A minibinder against an ACB domain-containing protein

Our starting design is a 66-residue minibinder that meets its target, a eukaryotic ACB domain-containing protein, with two helices. The first supplies most of the interface, while the second rests against a target loop and the helix end leading into it.

Here is the starting design: SEEAAIRGQVSLWISIDVDQMGSLVQSDPALGQKEKNAKKARIKARIEKIHNDHLEMLLAELAASQ

And here is the target: MGLQEDFEGAAERISNTPGPNNDEMLELYGLFKQAKVGDNNTAKPGLLDLKGKKKWEAWNNKKGMSTEDAMKAYIELVDSLLAKYAPQAAPA

Co-folded model of the target and the binder:
């Protein structure tokens, strides 16, 4: 199992987990895009696209981060969020 | 309003999850484009259900606190 497979598995697991706040979700997004695509070289979205603007900024803030570092940071963040928000079997 | 904030947060969460999973499906070299489209649609529906169910719980909790 390699880093790419761990990264993809992390994305799948967190996609099943409601709870994280906006800042946590935007951090995930920025790291994901940096890992998947690399540096943000796209135009900033217009004023009326508030979600697009927040997502763009989150990705733009990761510019310069290597693909490997972004994948590792993403996996670590997902593990932290799963520990915080994912249900575990409740004690009886 | 608290309701608008809750709806905005859930909307953002859906948007992010759909983008992430859609990107992974789109880059899968084992799938043809028709298969990619079908898998993306199925995953999108799953993500929407999870978060819309969560939204309903959050809105019910807000209403109970009035």
């Amino acid at each position: 199992m390699g880093l790419q497979e761990d990264f993809e598995g992390a994305a799948e697991r967190i996609s099943n987990t409601p709870g994280p706040n906006n800042d946590e979700m935007l951090e995930l997004y920025g790291l994901f895009k940096q890992a998947k695509v690399g540096d943000n070289n796209t135009a900033k979205p217009g004023l009326l696209d508030l979600k697009g603007k927040k997502k763009w900024e989150a990705w733009n803030n990761k510019k310069g981060m290597s693909t490997e570092d972004a994948m590792k940071a993403y996996i670590e963040l997902v593990d932290s969020l799963l520990a915080k928000y994912a249900p575990q079997a409740a004690p009886a | 309003s608290e309701e608008a904030a809750i709806r905005g947060q859930v909307s953002l969460w859906i948007s992010i999850d759909v983008d992430q999973m859609g990107s992974l499906v789109q880059s899968d070299p084992a799938l043809g484009q028709k298969e990619k489209n079908a898998k993306k649609a199925r995953i999108k529906a799953r993500i929407e259900k999870i978060h819309n169910d969560h939204l309903e719980m959050l809105l019910a909790e807000l209403a109970a606190s009035q």

Every structure and change in binding we discuss is a computer prediction, with nothing measured.

Along the binder's first helix, Leu12, Trp13 and Ile16 cover the area around target Met25 and Leu26. Binder Ser11, Ser15 and Asp19 make polar contacts with target Lys51 or Lys55, and binder Gln20, Ser23 and Leu24 gather around target Phe32. On the second helix, Ile50, His51 and His54 meet target Pro18. Each variant mutates the parent, meaning the best binder design so far.

1. We begin with Q20W. Binder Gln20 lies against target Phe32 and hydrogen-bonds to target Tyr74. Predicted affinity falls, so we keep the starting design. The tryptophan reaches target Ile14, Leu28, Tyr29 and Phe32, but gives up the hydrogen bond. It touches more of the target, yet its rigid double ring may be too bulky to sit comfortably there.

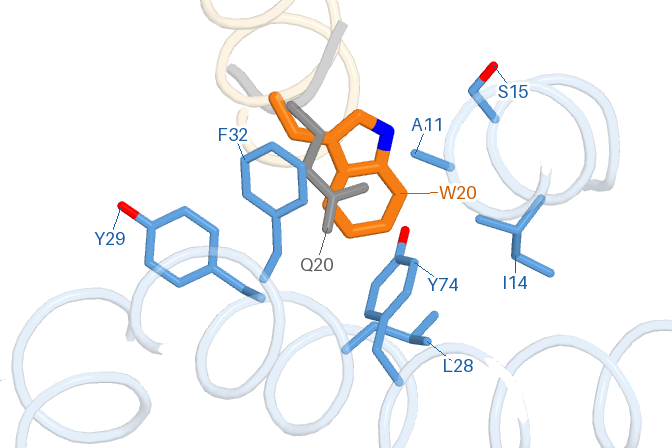
Q20W is shown near target Ile14, Leu28, Tyr29, Phe32 and Tyr74, with the old side chain gray, the new one orange and target residues blue. Throughout, dashed lines are the polar contacts of just the one model drawn; the discussion ignores those that don't recur across predictions.

2. Next come D17M and S23A, both on the first helix. Asp17 touches target Ser15, and Ser23 touches target Phe32. This variant is expected to be a stronger binder, and it becomes the parent. Met17 contacts target Ile14 and Ser15, while Ala23 stays against target Phe32. Binder Ile47 and His51 also pick up target Ser15, although binder Gln9 and Ile16 lose some contacts. Nonpolar side chains are probably easier to bury here, since they give up water more readily, but we cannot divide the credit between the mutations.

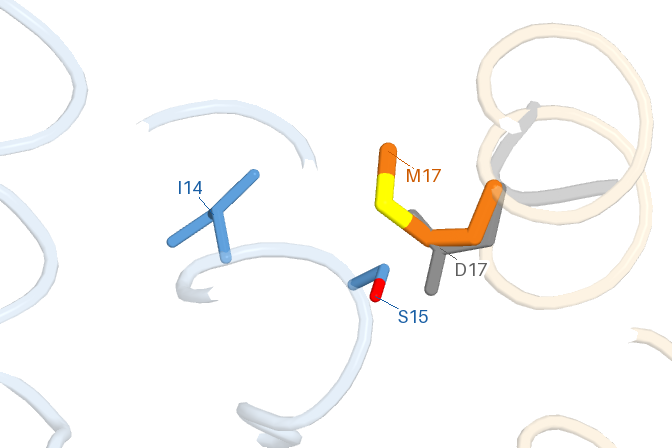
D17M is shown beside target Ile14 and Ser15.

3. Now take M21L with R46E. Met21, on the first helix, lies across target Ala11, Glu12 and Ser15, and Arg46, on the second, hydrogen-bonds to target Asn16. The pair is expected to hurt, and we leave it behind. Leu21 keeps the same neighbours, whereas Glu46 makes no lasting contact with the target. The lost hydrogen bond is a plausible cause, though leucine's branched shape could also matter.

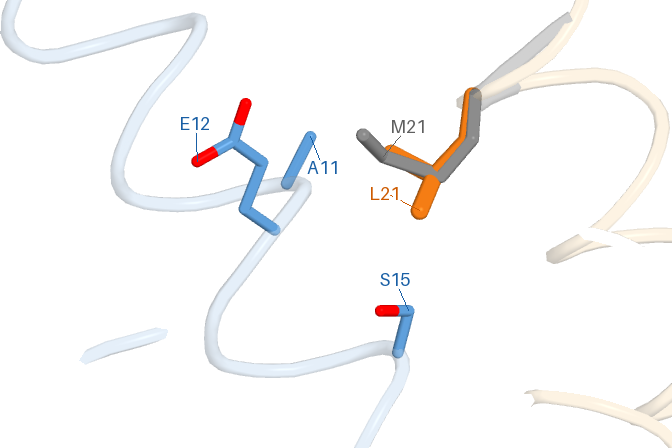
M21L appears with target Ala11, Glu12 and Ser15.

4. This variant combines Q9K and L24Y. Gln9 only grazes the target around Gly19 to Asn22 and Met25, while Leu24 rests against target Glu8, Phe32 and Lys36. Predicted affinity falls sharply, and the parent stays. Lys9 remains at the fringe. Tyr24 adds target Phe7 and Ala11 but loses Lys36. The ring may fit poorly where leucine sat, though the new positive charge on binder Lys9 could share the blame.

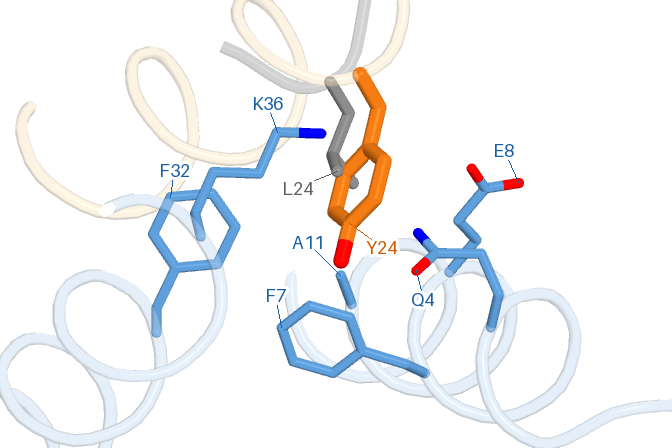
L24Y is drawn among target Phe7, Glu8, Ala11, Phe32 and Lys36.

5. Consider Q20R with R46Y. Gln20 contacts target Phe32 and hydrogen-bonds to target Tyr74, and Arg46 hydrogen-bonds to target Asn16. The result is expected to be a much weaker binder and is dropped. It cannot be placed reliably on the target, so we have no new contacts to explain the loss. Disturbing polar anchors on both helices at once is one possibility.

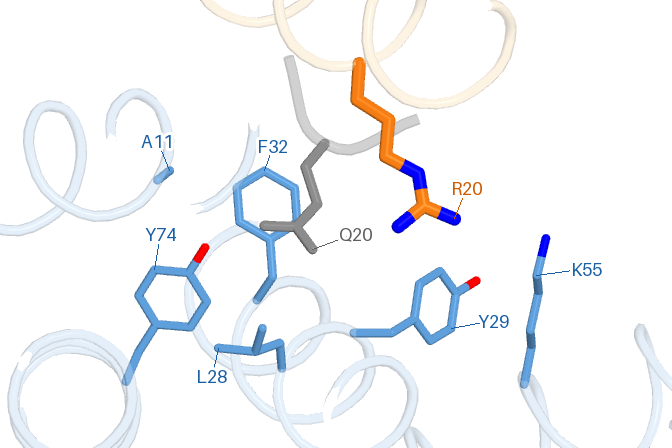
Q20R is shown with target Leu28, Tyr29, Phe32, Lys55 and Tyr74.

6. L12K and H51W also change both helices. Leu12 touches target Asn22 and Lys51. His51 lies against target Thr17 and Pro18 and hydrogen-bonds to the backbone of target Ser15. Together the mutations are expected to reduce affinity greatly, so the parent stands. Again, no trustworthy bound arrangement emerges. A lysine near target Lys51 might be repelled, and tryptophan might crowd the loop, but both ideas are conjecture.

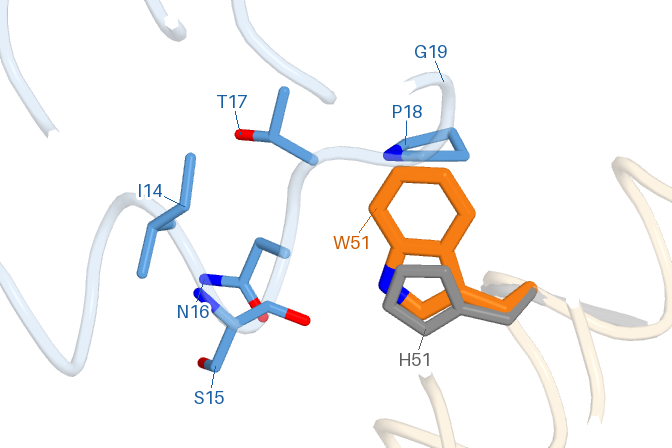
H51W is shown with the variant laid onto the parent's pose, beside target Ile14 through Gly19.

7. Here we have Q20E alone, replacing the amide that sits by target Phe32 and hydrogen-bonds to target Tyr74. Predicted affinity rises, and this is our new parent. Glu20 preserves both interactions and also settles against target Tyr74, while binder Ile16 regains contact with target Lys55. Glutamate is nearly the same size as glutamine, so a snugger fit without added bulk may explain the gain. The contacts show no salt bridge for the new charge.

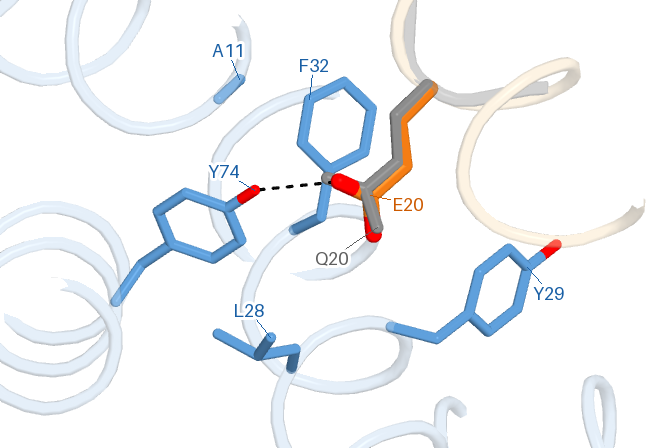
Q20E appears among target Ala11, Leu28, Tyr29, Phe32 and Tyr74.

8. With S15D, we change the binder's own Ser15, which hydrogen-bonds to target Lys55. Predicted affinity is about the same, and the parent keeps its serine. Asp15 forms a salt bridge with target Lys55 and touches target Lys51. The attraction may be offset by the cost of drawing charged groups out of water, especially as binder Asp19 is already placed to pair with that same Lys55.

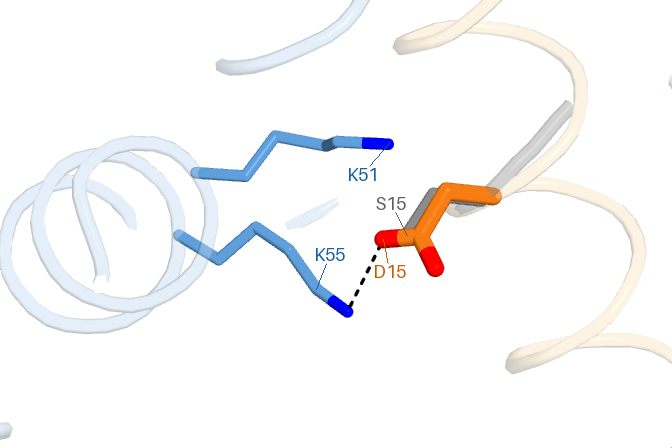
S15D is drawn with target Lys51 and Lys55.

9. V18I and A41K fall on the first and second helices respectively, and neither original residue is in sustained contact with the target. Expected affinity is essentially unchanged, so neither mutation is carried forward. The new side chains also stay clear of the target, which probably explains why the added bulk and charge matter so little.

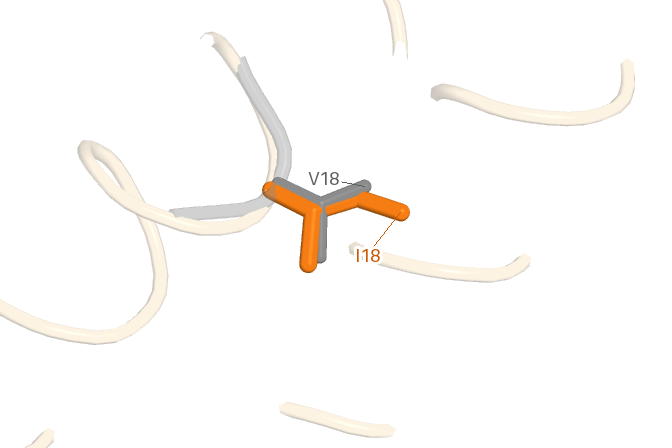
V18I is shown with no target residue near enough to draw.

10. Now we pair M17L with H51Y. Met17 touches target Ile14 and Ser15, while His51 contacts target Thr17 and Pro18 and hydrogen-bonds to the backbone of target Ser15. These mutations are expected to enhance affinity, and both enter the parent. Leu17 meets target Ser15 and Met25, and Tyr51 rests on target Pro18 without the old hydrogen bond. Elsewhere, binder Trp13 gains contact with target Asn21 and Asn22, hydrogen-bonding to the latter, as binder Gln9 and Leu12 shed some contacts. Leucine against methionine and an aromatic ring against proline are both favorable pairings in general, but either mutation, or the shift around them, could be responsible.

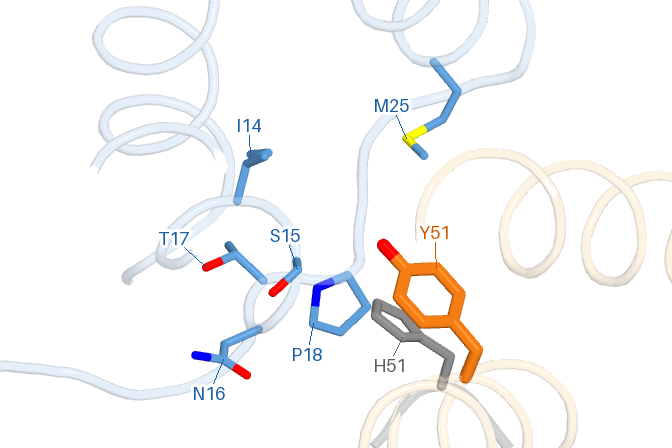
H51Y appears beside target Ile14 through Pro18, along with Met25.

11. We turn to E20L. In the current parent, Glu20 lies against target Tyr29 and Phe32. Predicted affinity holds roughly steady, and glutamate stays. Leu20 keeps both aromatic neighbours and adds target Lys33, while binder Ala23 loses touch with target Phe32. This suggests that a negative charge is not essential here, and that a medium-sized side chain can suit these rings with quite different chemistry.

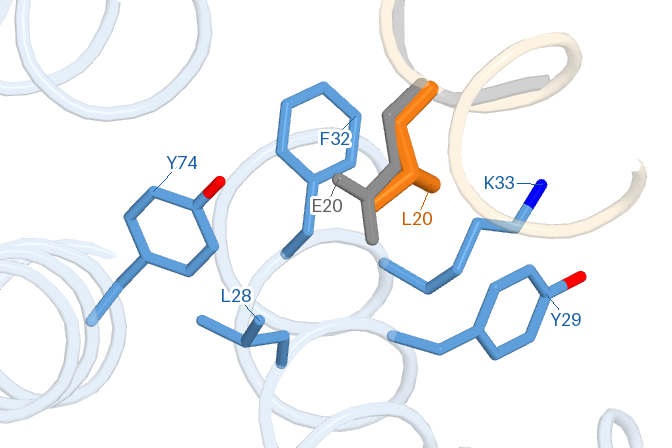
E20L is drawn among target Leu28, Tyr29, Phe32, Lys33 and Tyr74.

12. L12I moves the branch point of a side chain that touches target Leu26, Lys51 and Lys55. The variant is expected to be a weaker binder, so we retain leucine. Of those partners, Ile12 keeps only Lys51, although binder Tyr51 gains a hydrogen bond to the backbone of target Thr17. Branching nearer the backbone probably stops the side chain from spanning the nonpolar surface offered by the target's leucine and lysine stems.

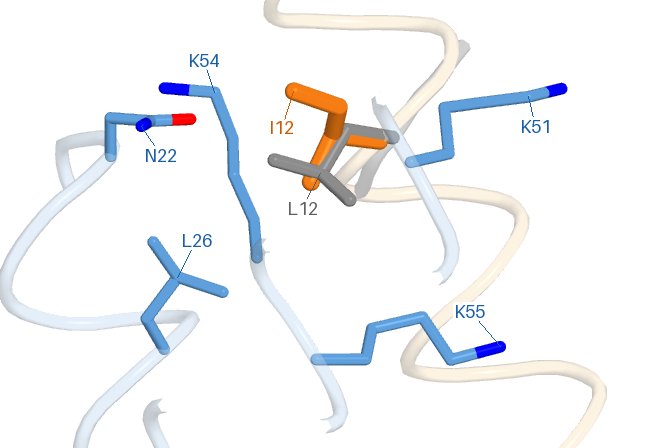
L12I is shown near target Asn22, Leu26, Lys51, Lys54 and Lys55.

13. This time E20L comes with L24Y. Glu20 contacts target Tyr29 and Phe32, and Leu24 contacts target Glu8, Phe32 and Lys36. We see a large fall in predicted affinity, and the parent is unchanged. Leu20 adds target Ala11, Leu28 and Tyr74. Tyr24 again trades target Lys36 for Phe7 and Ala11, now hydrogen-bonding to the Phe7 backbone. Because E20L alone is about neutral, tyrosine is the likely cause, perhaps by forcing this part of the helix to sit differently.

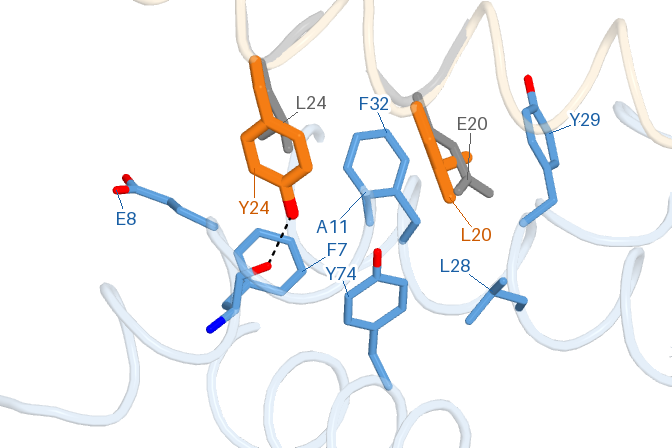
L24Y and E20L appear with target Phe7, Glu8, Ala11, Leu28, Tyr29, Phe32 and Tyr74.

14. L12F and I50Y put an aromatic ring on each helix. Leu12 touches target Leu26, Lys51 and Lys55, and Ile50 touches target Asn16 and Pro18. The combination is expected to hurt badly and is set aside. Phe12 exchanges target Lys55 for Asn22. Tyr50 keeps its neighbours and hydrogen-bonds to the backbone of target Asn16. Meanwhile, binder Trp13 shifts toward target Gly19 and Pro20, losing its hydrogen bond to Asn22. The extra bulk may displace a well-seated tryptophan, though we cannot say which ring matters more.

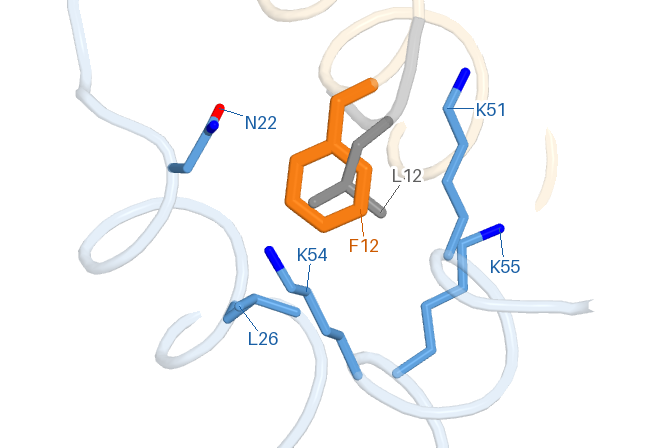
L12F is drawn beside target Asn22, Leu26, Lys51, Lys54 and Lys55.

15. At the same positions, we try L12Y and I50S. Leu12 again starts against target Leu26, Lys51 and Lys55, and Ile50 against target Asn16 and Pro18. Predicted affinity falls steeply, and neither mutation is kept. Tyr12 retains its neighbours and hydrogen-bonds to the backbone of target Lys51, but binder Ser11 and Ser15 lose their hydrogen bonds to the target lysines. Ser50 hardly reaches its partners. Both the disturbed polar contacts and the reduced cover over target Pro18 could contribute.

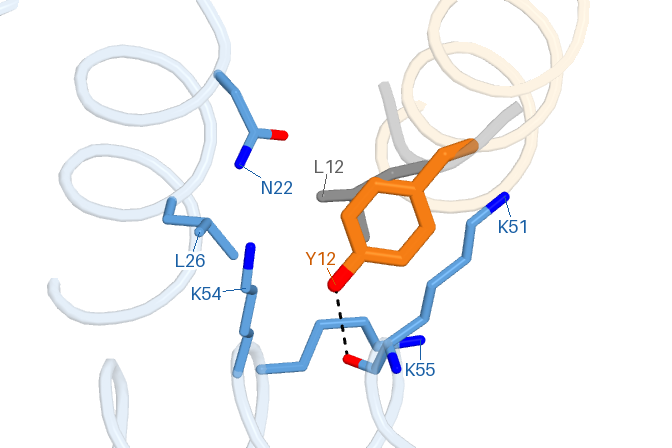
L12Y is shown among target Asn22, Leu26, Lys51, Lys54 and Lys55.

16. Now look at L12Y by itself, replacing the leucine that spans target Leu26, Lys51 and Lys55. It is expected to reduce affinity, so the parent remains. Tyr12 and the backbone of binder Gly8 both hydrogen-bond to target Lys51, yet binder Ser11 and Ser15 again lose their bonds to the lysines. The ring seems to disrupt more than it adds. The loss is smaller than with I50S included, which suggests that binder Ile50 makes a contribution of its own.

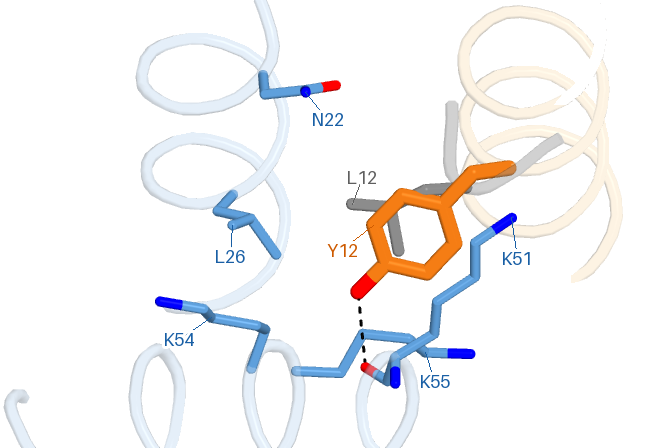
The single mutation L12Y appears with target Asn22, Leu26, Lys51, Lys54 and Lys55.

The best design overall is variant 10, which differs from the start by D17L, Q20E, S23A and H51Y. It is expected to be a much stronger binder than the starting design, and its interface is predicted with confidence.

Its sequence is: SEEAAIRGQVSLWISILVDEMGALVQSDPALGQKEKNAKKARIKARIEKIYNDHLEMLLAELAASQ

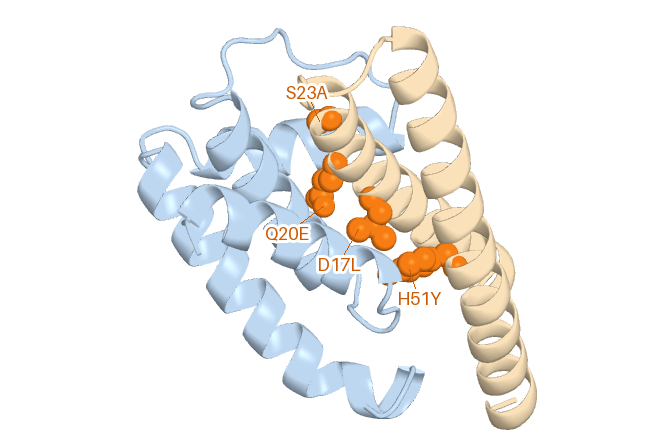
The whole final complex is shown with the target pale blue, the binder pale orange and the side chains that differ from the start as orange spheres.

So what does this target want? The predictions favor a first helix with a closely fitting, largely nonpolar face. Binder Leu12, Trp13, Ile16 and Leu17 cover the region around target Met25 and Leu26, and binder Met21 lies over target Ala11. Around target Phe32, the favored binder has a small Ala23, a leucine at 24 and a medium-sized residue at 20, where glutamate and leucine do about equally well. Binder Ser11, Ser15, Asp19 and Ser27 provide polar partners for the target's lysines. On the second helix, Arg46 hydrogen-bonds to target Ser15 and Asn16, while Ile50, Tyr51 and His54 cover target Pro18. Of these choices, Leu17, Ala23 and Tyr51 are supported only by paired mutations, and several others are never varied.

The predictions argue against replacing binder Leu12, even with isoleucine, and against tryptophan at 20 or tyrosine at 24. Less directly, they discourage arginine at 20, removing Arg46 and shrinking Ile50. Extra contacts and hydrogen bonds often come with lower predicted affinity here, so the favored side chain seems to be one that fills its place without unsettling its neighbours.